A lone tryptophan, set in a strand among other hydrophobic residues, is the most distinctive feature of the site considered here, on an isomerase from Pedobacter cryoconitis. The site also takes in a largely polar helix and several loops.

The target sequence, which may be one domain of the protein, is: MQTIEESITQYGKAWSTKGLENIKMALKNCWTPVSTYVDTQNDMITGIDDLAAHINELHEQTPGNKLQQLSKVDHHHNSGRFSWEFTGPDGKKIPGMDFLEFNDQNQITSIVGFFGPFTDL

The binder is a nanobody of 122 residues, which begins as: QVQLQESGGGLVQAGGSLRLSCAVSGSLLYYPVMDWYRQAPGKQRELVASLGLRSRTNYADSVKGRFTITRDNAKNTVYLQMNSLKPEDTAVYYCHAKIQPLGSREEPEDYWGQGTQVTVSS

In silico complex, binder last:
């Protein structure tokens, strides 16, 4: 059984992978048919096929983008978080953070993504 | 500055075809849904076709089977293929999208093209 850290590595690889079928394959072991993704700009996306299609569309719109995990996965009680950075084709950097939930098989069951830095008081 | 620019309108005989294009200018933009609307004289603007995430489409009943919306993400361009045109398709056609910068926290804003005239003669 893979660790949650290994599942997040596979998840990150899916976002760095070109081609719809390759993206689906990268999600195969870390995502489930009922897993959900939502972020600041996107309404809820359910399942492997729909998330892969979303990732593929992002690659088509931003050729040469780079998404890099910047922190370890901090987790407890089947919930976790980690930070990331998106670099667009023009070099613009967008930081973010994901909150996640995962099952006892360490498959990711939900991602809630937040774009941008925390807002100061 | 973000702009939507339509092209491809004109005069066509009934039964003919036209292909409209809508080009989106700007860099690092997020617009998951692109629409075509039309407005005939004396009528309200109506949705004709919509293209959403994962190539999901929706069409007005009056154009189903005759019109096809497609998108070229590499060119930031949306197309409306209009076949079997009828005089009642005569209208100004507008492209529309809700657009925001990629990674933005703000709600997207509505953007409209200036419109392109389609005239179908009998």

All structures and binding outcomes below are computational predictions, and none has been measured. Each mutant is made from the template, the best design up to that point, and is compared with it. Mutations are always in the binder, and numbering runs sequentially along each chain rather than by an antibody scheme.

## Mutant 1: G103F

The binder is altered by G103F, in CDR3. Its predicted grip on the target is thereby tightened. The starting design cannot be placed reliably on the target, whereas F103 lies against target residues L58, F86, I94 and F115, and its backbone forms a hydrogen bond with the target's Q41. A large nonpolar side chain probably anchors the loop in this hydrophobic pocket, which glycine cannot fill. The mutant becomes the template.

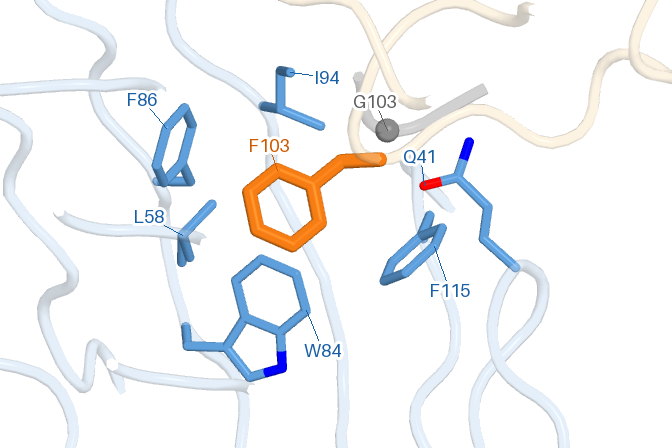
G103F, with the old residue in gray, the new side chain in orange, and target residues Q41, L58, W84, F86, I94 and F115 in blue. Each close-up shows one of several predicted models, with close polar atoms joined by dashes; only those that persist from model to model count as bonds in the text.

## Mutant 2: F103M

It seems that F103M, when placed in the template, is unfavorable to predicted binding. Phenylalanine occupies the pocket, but with methionine the nanobody no longer settles into a well-defined position. Both are hydrophobic, so in this background the rigid ring may hold the loop better than a flexible chain does. The template keeps F103.

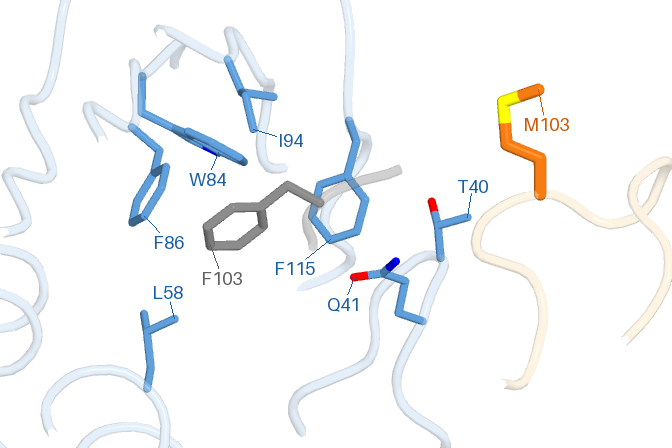
F103M, laid onto the earlier design's pose, with target residues including Q41, W84, F86 and F115.

## Mutant 3: P32R+F103M

Seemingly, the computed affinity of the P32R+F103M mutant is higher than the template's. In CDR1, P32 has no lasting contact with the target, while R32 forms a hydrogen bond with the target's loop residue N42. M103 keeps the backbone bond to Q41 and rests against target residues W84, F86, I94 and F115. Nearby, the binder's Y30 moves from target Q41 and N42 to Q61, the binder's Y31 also engages Q61, and framework residue N73 leaves the target's E60.

This mutant differs from the previous one only by P32R, so the recovery belongs to arginine, which may supply a second, polar anchor. Both mutations are carried forward.

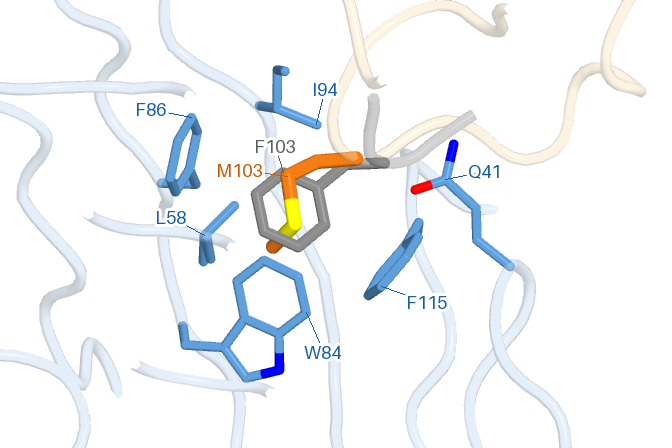
The F103M mutation of this pair, among target residues Q41, L58, W84, F86, I94 and F115.

## Mutant 4: R54Y

CDR2 is altered by R54Y, and the modelled grip is thereby tightened. R54 touches only A53 of the target's helix. Y54 extends across A53, H54 and E57 of that helix, with a backbone hydrogen bond to E57. The broad ring appears to cover this surface better than a slender arginine. The binder's N73 returns to target E60, although its S104 loses a backbone bond to target Q41. Y54 enters the template.

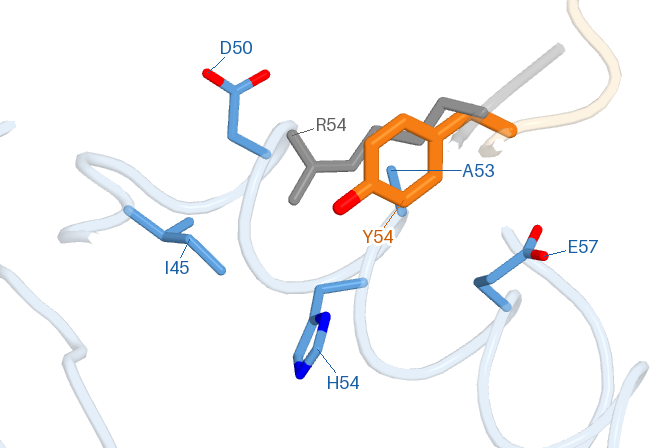
R54Y beside target residues I45, D50, A53, H54 and E57.

## Mutant 5: M103F

It seems that M103F, placed in this template, is of little consequence for predicted binding. Either residue bonds through its backbone to the target's Q41 and meets L58, F86, I94 and F115 in the pocket. Phenylalanine lacks methionine's contact with target W84, while the binder's S27 gains a hydrogen bond to target D90. With R32 and Y54 in place, the choice between these hydrophobic side chains apparently matters less than in mutant 2. M103 stays.

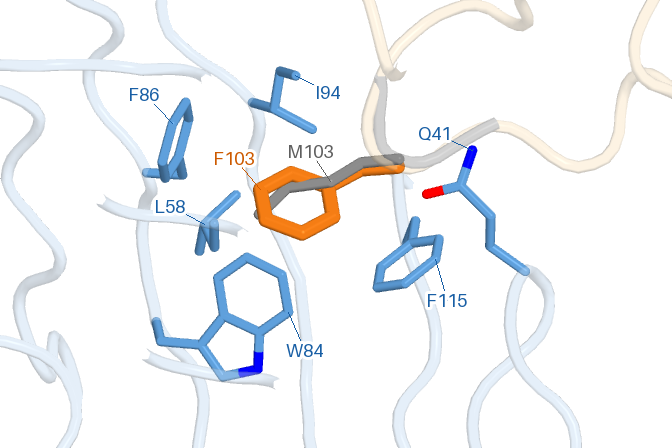
M103F among target residues Q41, L58, W84, F86, I94 and F115.

## Mutant 6: R32H

The expected affinity of the R32H mutant, compared with that of the template, is far lower. In this template R32 forms a hydrogen bond with the backbone of the target's Q41, whereas H32 makes no persistent contact. Histidine can donate hydrogen bonds, but it is shorter and mostly uncharged, and probably cannot reach the target loop. R32 is retained.

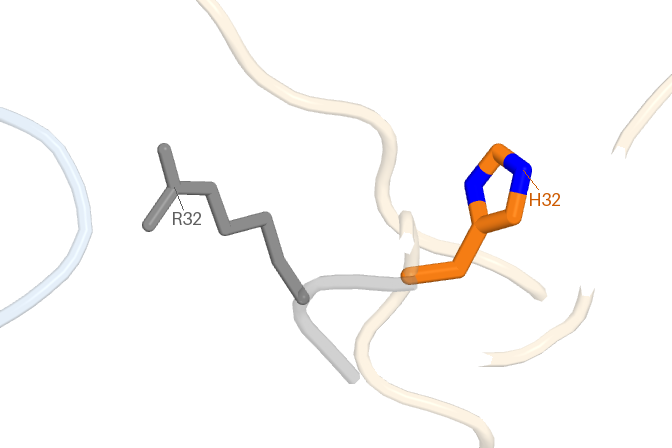
R32H, with the old binder laid onto the new pose and no target residue close enough to be drawn.

## Mutant 7: L102V

The binder is altered by L102V, in CDR3, and its predicted hold is thereby strengthened. L102 contacts the target's F86, and V102 contacts both F86 and T62. Further along CDR3, S104 regains its backbone bond to target Q41, and R105 bonds to the backbone of target F115 and lies against G116. The compact, beta-branched valine may seat the whole loop better at the pocket's edge. V102 is carried forward.

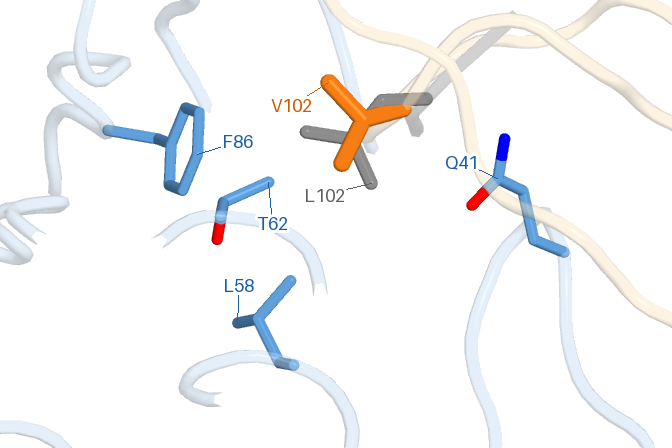
L102V with target residues Q41, L58, T62 and F86.

## Mutant 8: Y54R

The reversion Y54R appears unfavorable to computed binding. Arginine keeps the contact with target A53 and the backbone bond to E57. It gives up tyrosine's packing against target H54 and E57, along with the hydrogen bond that tyrosine makes to H54 in this template. The bond from the binder's R32 to target N42 also disappears. As in mutant 4, the helix seems better matched by tyrosine, which stays.

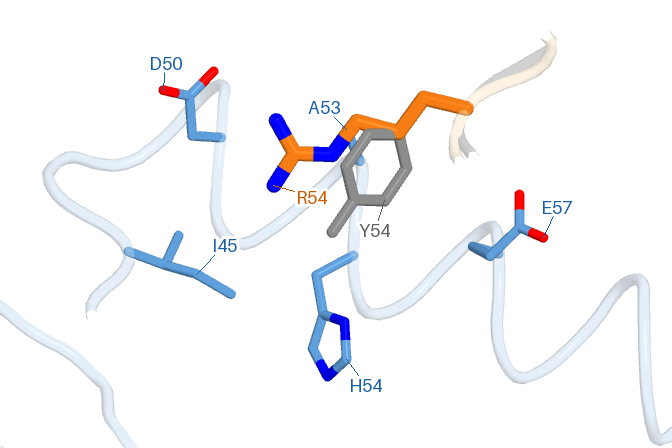
Y54R beside target residues I45, D50, A53, H54 and E57.

## Mutant 9: R32T

Seemingly, the R32T mutant has a much lower predicted affinity than the template. The hydrogen bond to target N42 is lost, threonine finds no stable partner, and the binder's M103 loses touch with target L58. Taken with the histidine result, this suggests that polarity alone is insufficient and that arginine's length, its charge or both are needed. The template is unchanged.

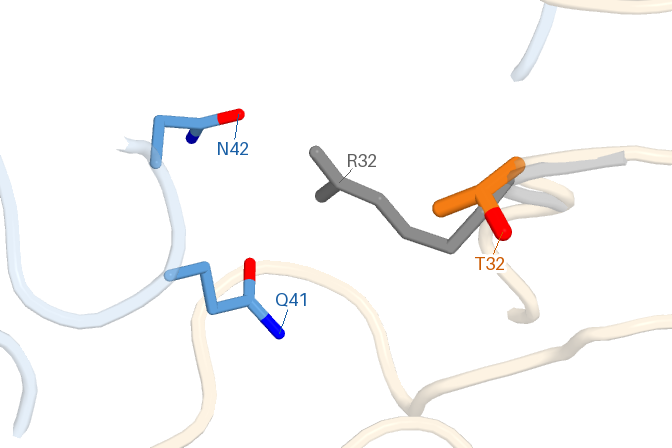
R32T with target residues Q41 and N42.

## Mutant 10: L28K+R32S

CDR1 is altered by L28K+R32S, and the modelled grip is thereby greatly loosened. In the template, L28 lies against target residues G88, D90 and K92, and R32 bonds to target N42. The mutant has no dependable placement from which to read contacts. Loss of arginine is a plausible cause, given the earlier replacements, but the effect of L28K cannot be separated from it. Neither mutation is kept.

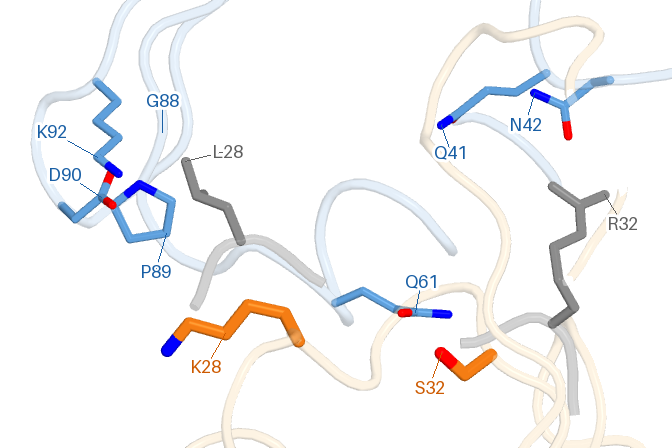
L28K+R32S, laid onto the earlier design's pose, with target residues including Q41, N42, G88, D90 and K92.

## Mutant 11: M103F+S104T

It seems that M103F+S104T, when placed in the template, is detrimental to predicted binding. Both CDR3 positions keep their backbone bonds to target Q41. F103 adds target W84 to methionine's pocket contacts, and the binder's S27 gains a bond to target D90, so the contacts do not explain the decline. The near neutrality of M103F in mutant 5 casts suspicion on threonine, but that template differs from this one. Both mutations are set aside.

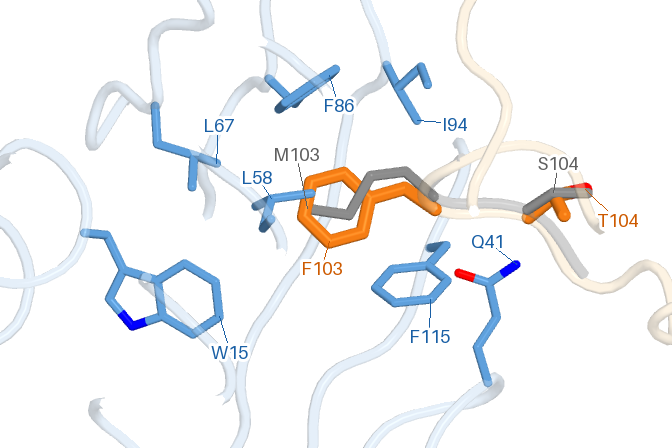
M103F+S104T with target residues W15, Q41, L58, L67, F86, I94 and F115.

## Mutant 12: Y54F

The computed affinity of the Y54F mutant is lower than that of the template. F54 still covers target residues A53, H54 and E57 and keeps the backbone bond to E57, and the binder's M103 gains contact with target W84. What disappears is the hydrogen bond to the target's H54. Since the two side chains differ only by a hydroxyl, that bond probably contributes alongside the ring. Y54 remains.

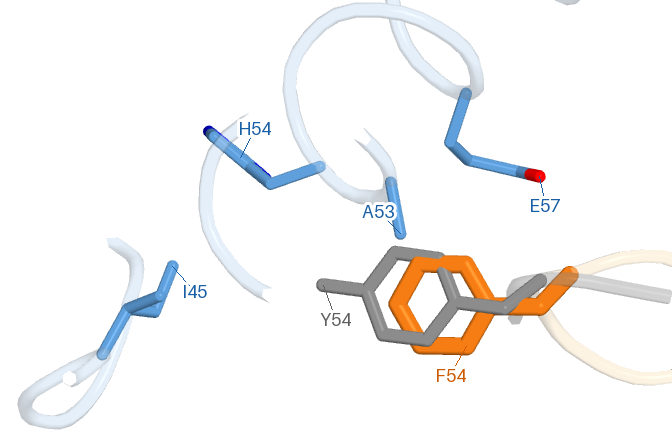
Y54F beside target residues I45, A53, H54 and E57.

## Mutant 13: L28G+Y31F

The binder is altered by L28G+Y31F, both in CDR1. Its expected grip is thereby tightened. Leucine's contacts with target G88, D90 and K92 give way to a backbone hydrogen bond from G28 to D90. F31 preserves tyrosine's packing and backbone bond with target Q61, while the binder's M103 exchanges target L58 for W84. Glycine may let the main chain approach the target loop more closely, although neither mutation is tested alone. Both join the template.

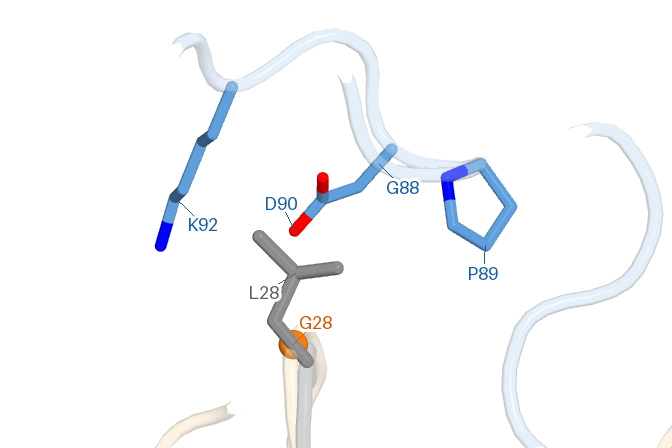
The L28G mutation of this pair, with target residues G88, P89, D90 and K92.

## Mutant 14: Q100R+V102A

Placed in the template's CDR3, Q100R+V102A seems unfavorable to modelled binding. R100 lies against target Q41 as glutamine does and adds a hydrogen bond to it, while A102 keeps target F86 but loses T62. The backbone bonds to Q41 shift from the binder's P101 and M103 to its R105 and E106. M103 gains target L58, and the binder's R32 loses target N42. The loop appears to adopt a less suitable arrangement, for which either mutation could be responsible. Neither is retained.

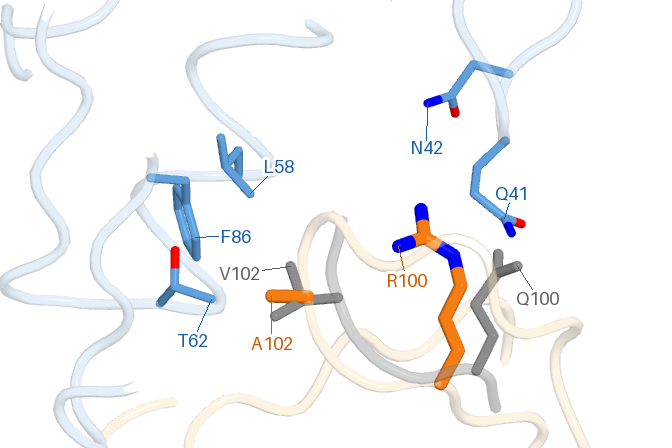
Q100R+V102A with target residues Q41, N42, L58, T62 and F86.

## Mutant 15: R32Y+P101Q

Seemingly, the predicted affinity of the R32Y+P101Q mutant is far below the template's. In the template, R32 bonds to target N42 and the backbone of P101, in CDR3, bonds to target Q41. The mutant cannot be positioned with any certainty. It lacks both the arginine and a proline that may stiffen CDR3, and their shares of the loss are unresolved. The template stands.

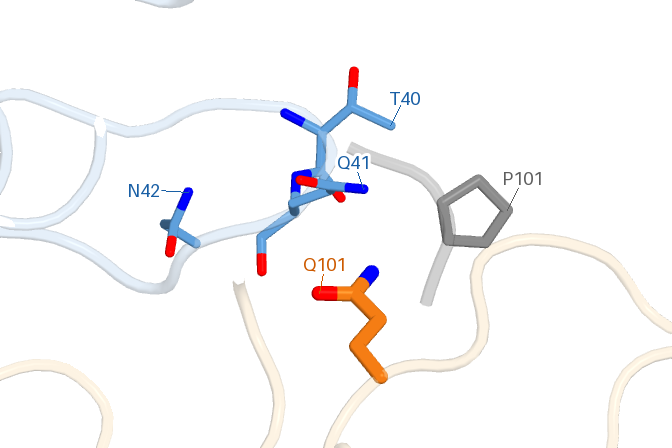
The P101Q mutation of this pair, laid onto the earlier design's pose, with target residues T40, Q41 and N42.

## The final design and the target's preferences

The best design is mutant 13, which carries L28G+Y31F+P32R+R54Y+L102V+G103M and is predicted to bind far better than the starting nanobody.

Its sequence is: QVQLQESGGGLVQAGGSLRLSCAVSGSGLYFRVMDWYRQAPGKQRELVASLGLYSRTNYADSVKGRFTITRDNAKNTVYLQMNSLKPEDTAVYYCHAKIQPVMSREEPEDYWGQGTQVTVSS

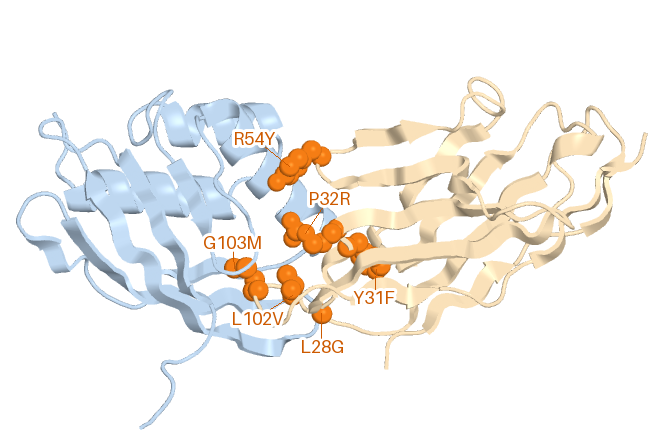
The whole final complex, with the target in pale blue, the binder in pale orange, and side chains that differ from the start as orange spheres.

The predictions favor a large hydrophobic side chain at binder position 103, facing the target's W84, F86, I94 and F115. Phenylalanine is preferred in the starting background, but methionine does about as well once R32 and Y54 are present. Beside it, valine is favored over leucine at 102, in a CDR3 whose backbone bonds to target Q41 through P101, M103 and S104.

Along the target's helix, the predictions favor tyrosine at binder position 54, apparently for both its ring and its hydroxyl. Framework residue R71 also forms a salt bridge with target E57, though no mutant tests it. In CDR1 they favor the pair G28 and F31, facing target D90 and Q61, and above all arginine at 32, reaching the target's Q41 and N42 loop.

The change most clearly to avoid is replacing that arginine, since every mutant that does so suffers a large predicted loss. The predictions also disfavor arginine or phenylalanine at binder position 54, and the paired CDR3 mutations M103F+S104T and Q100R+V102A.